Changing a nanobody against a bacterial methyltransferase

The nanobody in this run covers a mixed surface on a bacterial methyltransferase. Part of it is the side of a helix near the N-terminus, set with small side chains. The rest includes a proline-rich turn just past that helix and a neighbouring loop with charged residues in and around it. Every structure and outcome here is computed, so the effects on binding are presumably sensible estimates from a prediction model, but none has been measured.

Target sequence: MGSDSLYQAIWAVVATVPPGWVTTYGEVARRLERCGSRQVGYALSALEAGSDIPWHRVVNRLGEISPRSQGDDHHQRERLEEEGVLFDGRGRIDLERYRWELGWESGRGERR

Starting nanobody: EVQLVESGGGLVQAGGSLRLSCVASGIGPNLNVAAWYRQPPGNERDWVATIVGSYTLYADSVKGRFTVSRDNAKNTLYLQMNSLEPEDTATYYCWDQRNRIWGQGTLVTVSS

Folding the sequences together gives this model.
Amino acid sequence: MGSDSLYQAIWAVVATVPPGWVTTYGEVARRLERCGSRQVGYALSALEAGSDIPWHRVVNRLGEISPRSQGDDHHQRERLEEEGVLFDGRGRIDLERYRWELGWESGRGERR
Amino acid sequence: EVQLVESGGGLVQAGGSLRLSCVASGIGPNLNVAAWYRQPPGNERDWVATIVGSYTLYADSVKGRFTVSRDNAKNTLYLQMNSLEPEDTATYYCWDQRNRIWGQGTLVTVSS
């Protein structure tokens, strides 16, 4: 109940990630500066079926989808592969190549 | 079949304003989770603004100057750009998450 506005904010940050790119639970949390990575995970798990929010573009800090589960993470991988994201032989995404930077002042829009 | 068509780009002097439009053609709910991105000449595509339902979020570099809005009756996403700076020069793209499509882009050139 009291986390509905936090969930909306989390969903909006996730929605900034374009196809072909990923972000991490920690990066989303840091962009908001008012929640932790676990809360990001809870907000994404609260999405209704058929949601337009691109939850599939959120991975852990090692570039892994659901690192403890084989069953349900297949759909996340398929969605990412359809967008051109490659997984290595260990099932990890190269975050140096695929991580989208979430509009941080120090990382984006700074004048030089 | 859904297509996005951006318009409203052009050449403008620094300090000026432009309003970009992105019209979604086709039947059904469009632009509910939608965004503007921009690609400066010779650079990577950057996020500008996102709308999720009624929630809006902006890149720090445009906050206070740009406003994203949506007219559901016209299936149109808008980006009002005020106080334009030469650093805002880019091709601006509309993105609709539900249909996973980009528009063709509209060029904005801000001269000093």

Residues are numbered sequentially along each chain, without an antibody numbering scheme. At the start, the binder's CDR2 lies along the target helix around A9, A12 and A15, while CDR1 and CDR3 meet the target loop at D52. The binder's framework residues Y37, W47 and W102 cover the target's T16, P18, P19 and W100. Each variant is made from the best design so far, called the template, and compared with it.

1. T50I gives a far poorer predicted binder. In the template, the binder's T50 in CDR2 rests against A15 of the target helix, and with isoleucine the model cannot place the nanobody reliably. Both side chains branch at the first carbon, but isoleucine is larger and has no hydroxyl. The fit may be too close for the extra bulk, or the hydroxyl itself may matter.

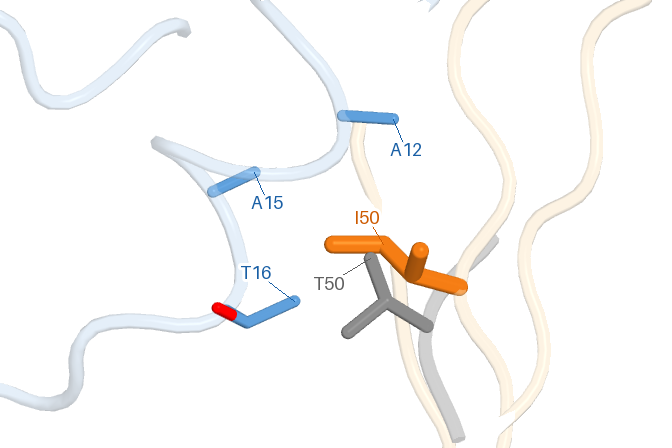
T50I beside the target's A12, A15 and T16, with the old side chain in gray, the new one in orange and target residues in blue. In every panel, a dashed line is a polar contact in that particular model; the discussion ignores those that don't recur across predictions.

2. S54D/T56L/L57I, all in CDR2, makes a better predicted binder and becomes the template. Binder positions 54 and 56 have no consistent contact with the target before or after. I57 lies against the target's A12 and V13, just as leucine did, and either side chain suits that nonpolar patch. The contacts do not explain the gain, and no one of the three changes can be given the credit.

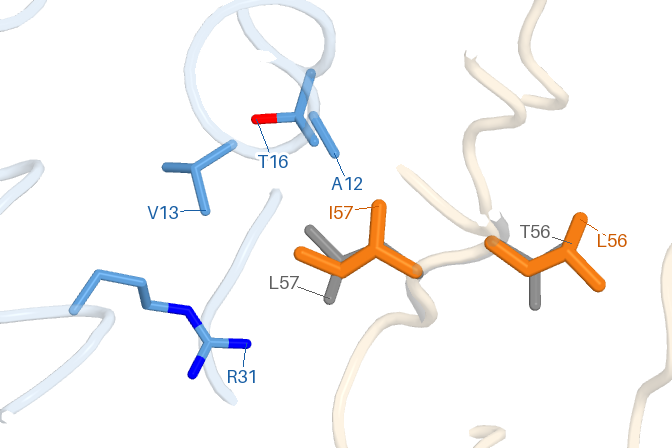
L57I and T56L, with the target's A12, V13, T16 and R31.

3. With N32E/T50H/Y55V, the nanobody is a much poorer predicted binder. The binder's N32 in CDR1 only grazed the target's D52, while T50 met A15 and Y55 in CDR2 lay across Q8, A9 and A12. The variant has no dependable docking position. An acid near D52, a bulky ring beside A15 or the loss of the tyrosine's broad face could each be responsible.

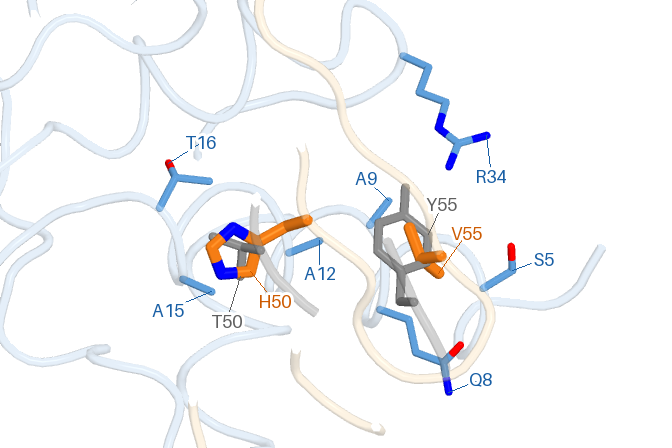
Y55V and T50H along the target helix, including Q8, A9, A12 and A15.

4. V33A also yields a far poorer predicted binder. The binder's V33 in CDR1 sits against the target's D52, and once it is trimmed to alanine the model no longer settles on a complex. Valine's two methyl groups probably fill space beside the target loop, though they might also help shape the binder's own surface.

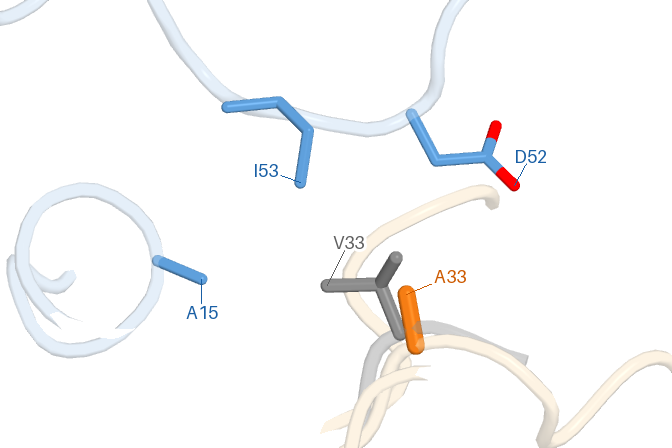
V33A laid onto the template's pose, near the target's A15, D52 and I53.

5. R100Y is a better predicted binder, and the change is carried forward. The binder's R100 in CDR3 formed a salt bridge with the target's E82 in the starting design, but in the current template it sits near the target's R79, positive against positive. Tyrosine instead lies against the target's E83 and hydrogen-bonds to it and to H56 and R57. A neutral ring whose hydroxyl can both donate and accept hydrogen bonds suits such a mix of charges. The gain could come from the new contacts, from removing the arginine, or from both.

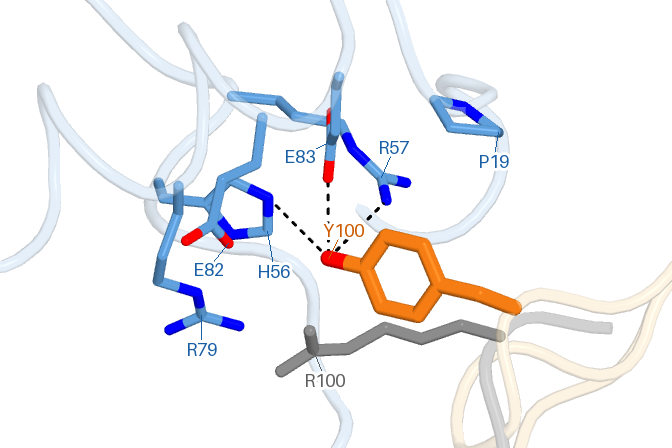
R100Y among the target's P19, H56, R57, R79, E82 and E83.

6. R98Y produces a poorer predicted binder. The binder's R98 in CDR3 lies against the target's D52 and forms a salt bridge with it, whereas tyrosine keeps the contact without the charge pairing. Elsewhere, the binder's Y37 loses the target's W100, and the binder's W102 loses P18. The ring may therefore shift the whole nanobody slightly, so the missing salt bridge need not be the cause.

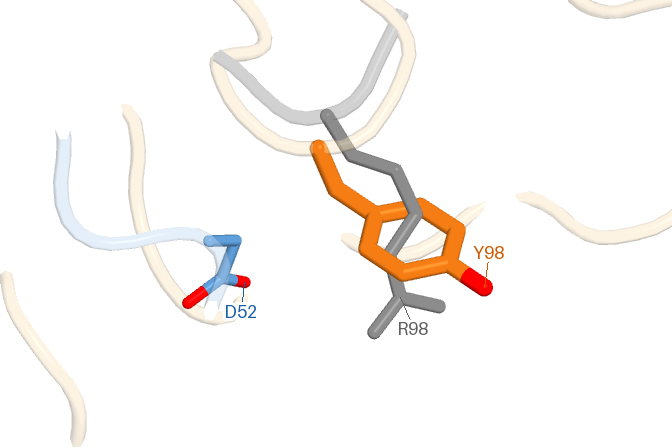
R98Y next to the target's D52.

7. T50I, now on the template carrying the CDR2 changes and Y100, is again a far poorer predicted binder. Threonine's contact with the target's A15 gives way to a complex the model cannot resolve with confidence. The same result on two templates suggests a local requirement that gains elsewhere do not offset.

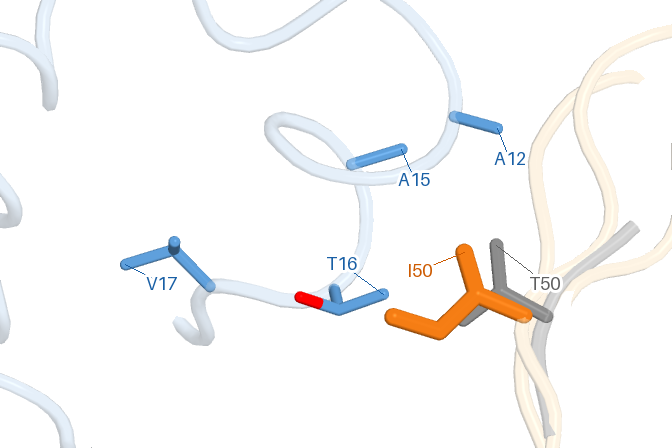
T50I laid onto the template's pose, with the target's A12, A15, T16 and V17.

8. R98K is about as good a predicted binder as the template, which keeps its arginine. Lysine still lies against the target's D52, but the salt bridge is gone. That bridge therefore seems dispensable. Set beside R98Y, the result suggests that a long, flexible, positive side chain suits this acidic spot better than a rigid ring does.

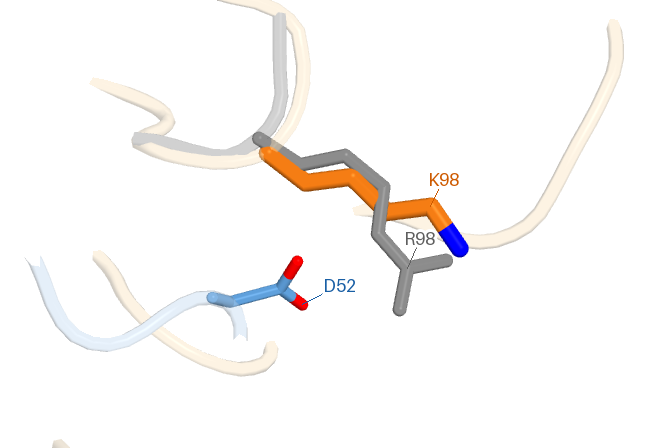
R98K next to the target's D52.

9. Y55Q makes a much poorer predicted binder. The binder's Y55 covered the target's Q8, A9 and A12, and with glutamine the placement of the nanobody becomes uncertain. Alanines leave a shallow, nonpolar surface on a helix, which a flat ring covers well. A flexible amide side chain probably cannot do the same job.

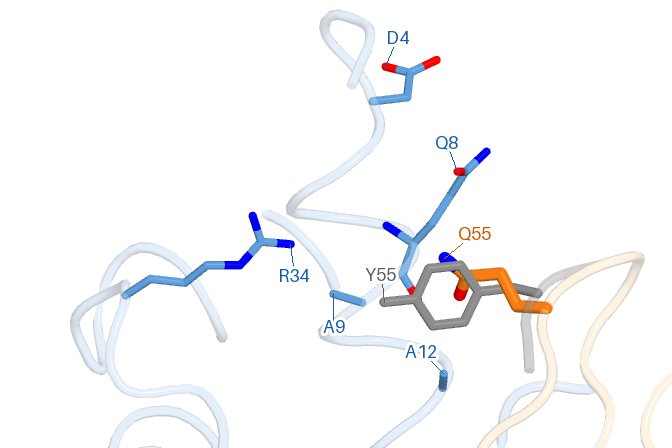
Y55Q near the target's D4, Q8, A9, A12 and R34.

10. With I57Y comes another far poorer predicted binder. The binder's I57 met the target's A12 and V13, and the tyrosine variant has no trustworthy bound arrangement. Although a ring suits binder position 55 on the same helix, position 57 may have room only for something more compact.

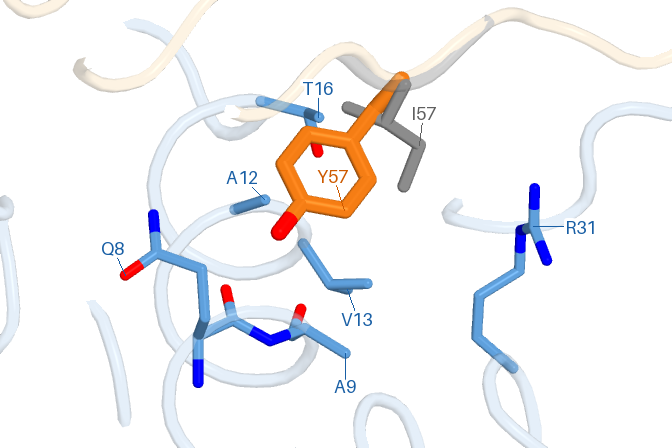
I57Y laid onto the template's pose, with target residues including A12, V13, T16 and R31.

11. Y100K leaves the nanobody roughly level with the template as a predicted binder, and tyrosine stays. The binder's Y100 had hydrogen bonds to the target's H56, R57 and E83, while lysine makes no lasting contact. Those bonds are evidently not essential to the prediction. Because lysine is positive too, charge alone does not explain why arginine fared worse than tyrosine. Lysine may simply avoid the target's R79 more easily.

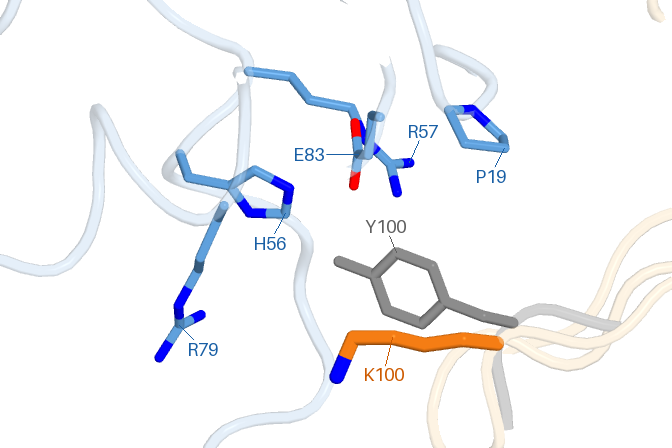
Y100K with the target's P19, H56, R57, R79 and E83.

12. W95L is a far poorer predicted binder. The binder's W95, at the base of CDR3, rests on the target's P19, and with leucine the model finds no convincing complex. Proline rings sit well against aromatic faces. Leucine is hydrophobic but smaller and not flat, so it probably leaves P19 poorly covered.

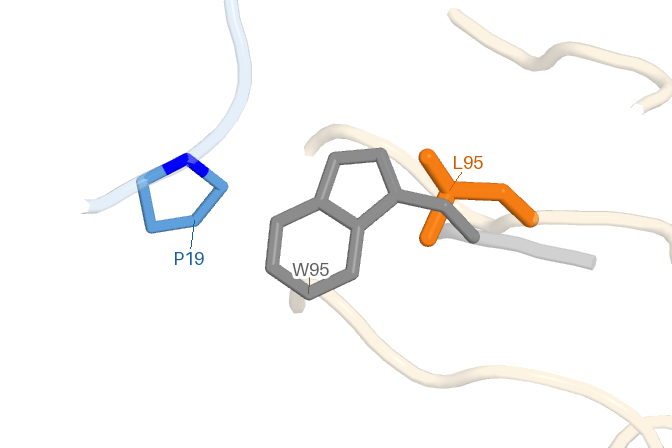
W95L beside the target's P19.

13. Q97E gives a better predicted binder and is adopted as the template. The binder's Q97 in CDR3 touched the target's D52 and P54 and hydrogen-bonded to R57. Glutamate, which has nearly the same shape, keeps P54, gives up D52 and forms a salt bridge with R57. That charge pairing is the likely source of the gain. It comes even though the binder's Y100 loses its hydrogen bonds to the target's H56 and R57, and the binder's I57 eases away from V13.

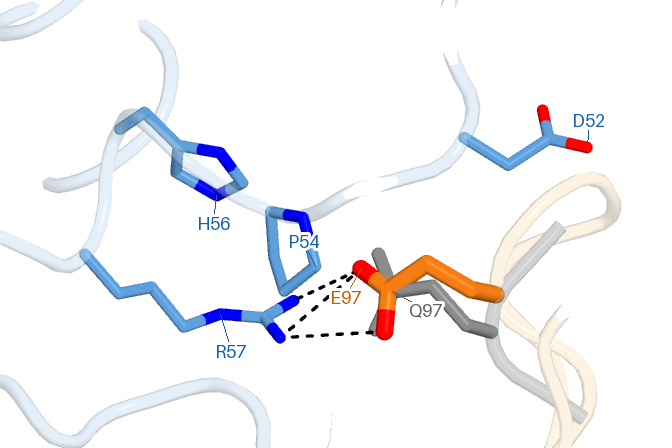
Q97E with the target's D52, P54, H56 and R57.

14. Y55N results in a poorer predicted binder. Where the binder's tyrosine spanned the target's Q8, A9 and A12, asparagine just brushes Q8. The binder's I57 regains the target's V13, but the binder's V52 loses I53. As with glutamine, an amide seems unable to replace the ring's coverage of the helix. The penalty is milder this time, though the templates differ, so asparagine is not necessarily the better substitute.

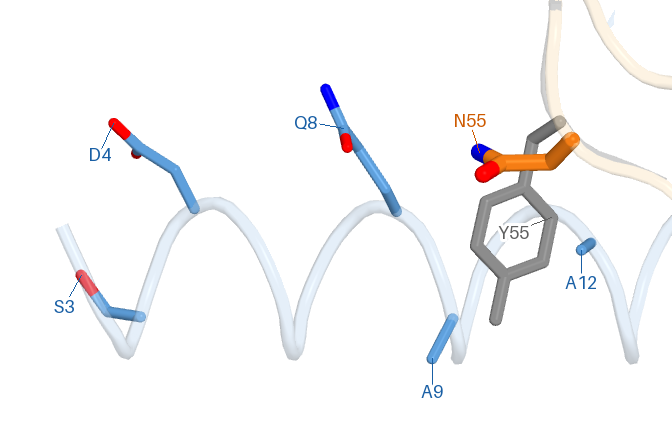
Y55N near the target's S3, D4, Q8, A9 and A12.

15. Y55R/R98P/Y100L is a much poorer predicted binder. In the template, the binder's Y55 covers the target helix, R98 pairs with D52, and Y100 lies against P19 and E83, hydrogen-bonding to the latter. No reliable complex emerges for the variant. Losing the ring at 55 was costly on its own, and proline could also distort CDR3, but the effects cannot be separated.

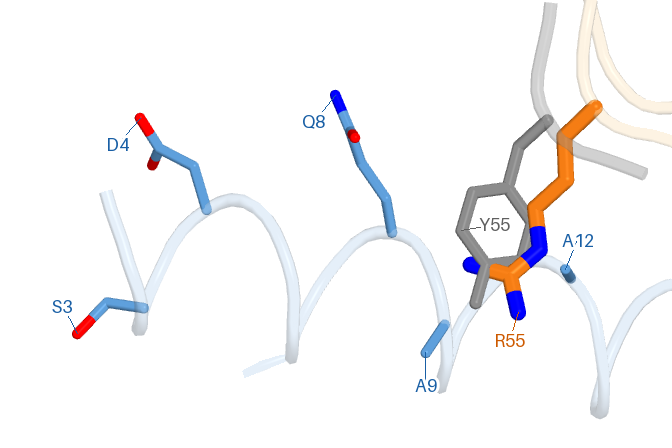
Y55R with the target's S3, D4, Q8, A9 and A12.

16. I57V/E97G/Y100N likewise gives a far poorer predicted binder. The binder's I57 was only lightly touching the target's A12, V13 and T16, while E97 met P54 and R57, and Y100 met P19 and E83. With all three shortened, the model is unsure where the nanobody belongs. Glycine removes the salt bridge to the target's R57 and may loosen CDR3, making it a plausible cause, though it is not tested alone.

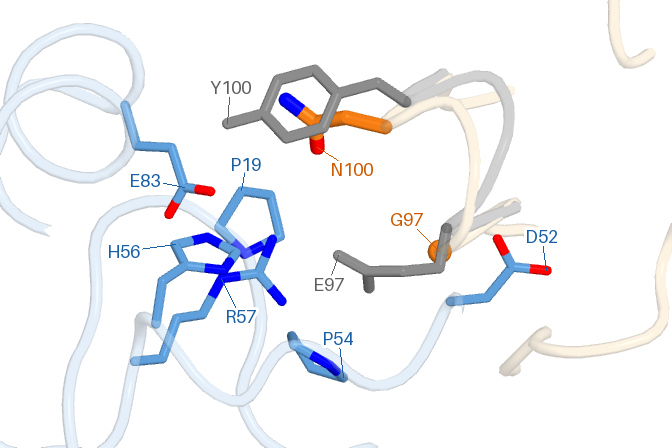
Y100N and E97G laid onto the template's pose, with the target's P19, D52, P54, H56, R57 and E83.

17. I57W makes a far poorer predicted binder. Tryptophan presses against the target's A12 and V13, which isoleucine only skimmed. However, the binder's V52 loses the target's I53, and the binder's Y100 loses P19. In keeping with I57Y, a large ring here may lever the nanobody away from its other contacts, so closer contact at one position need not help the whole interface.

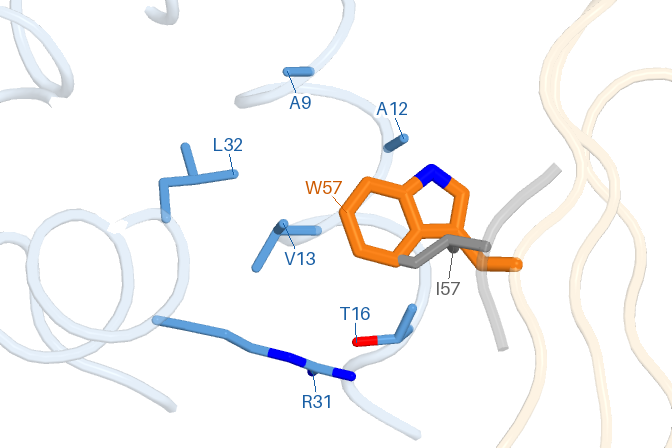
I57W near the target's A9, A12, V13, T16, R31 and L32.

The best design overall is variant 13, which carries S54D/T56L/L57I/Q97E/R100Y. It is a far better predicted binder than the starting nanobody, and its interface is modelled with confidence.

Final nanobody: EVQLVESGGGLVQAGGSLRLSCVASGIGPNLNVAAWYRQPPGNERDWVATIVGDYLIYADSVKGRFTVSRDNAKNTLYLQMNSLEPEDTATYYCWDERNYIWGQGTLVTVSS

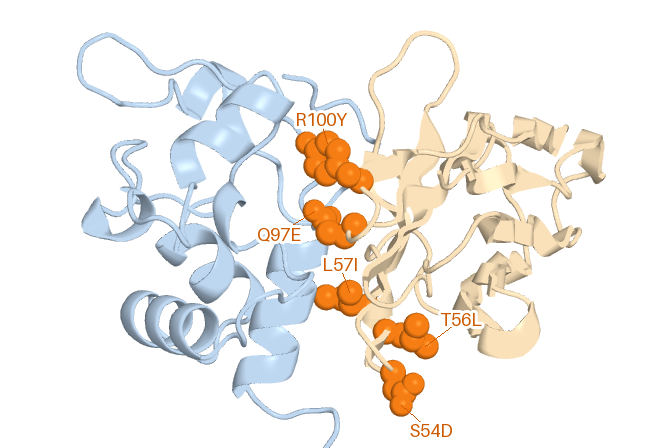
The whole final complex, with the target in pale blue, the binder in pale orange and the side chains that differ from the start as orange spheres.

Along the target helix, the predictions favor a close fit of shapes. That means a tyrosine at binder position 55 over Q8, A9 and A12, a threonine at 50 against A15, and a compact aliphatic side chain such as isoleucine at 57. The target's proline turn is best covered by aromatic rings, with the binder's W95 on P19. The binder's Y37, W47 and W102 also cover the T16 to P19 stretch in the final model, though they are never varied.

At the target's charged loop, the predictions favor valine at binder position 33 and arginine or lysine at 98, both against D52, and glutamate at 97 to pair with the target's R57. Binder position 100 is more forgiving: tyrosine does better than arginine, and lysine does about as well as tyrosine. The changes to avoid are isoleucine at 50, amides in place of the ring at 55, aromatic rings at 57 or 98, and smaller side chains at 33 or 95.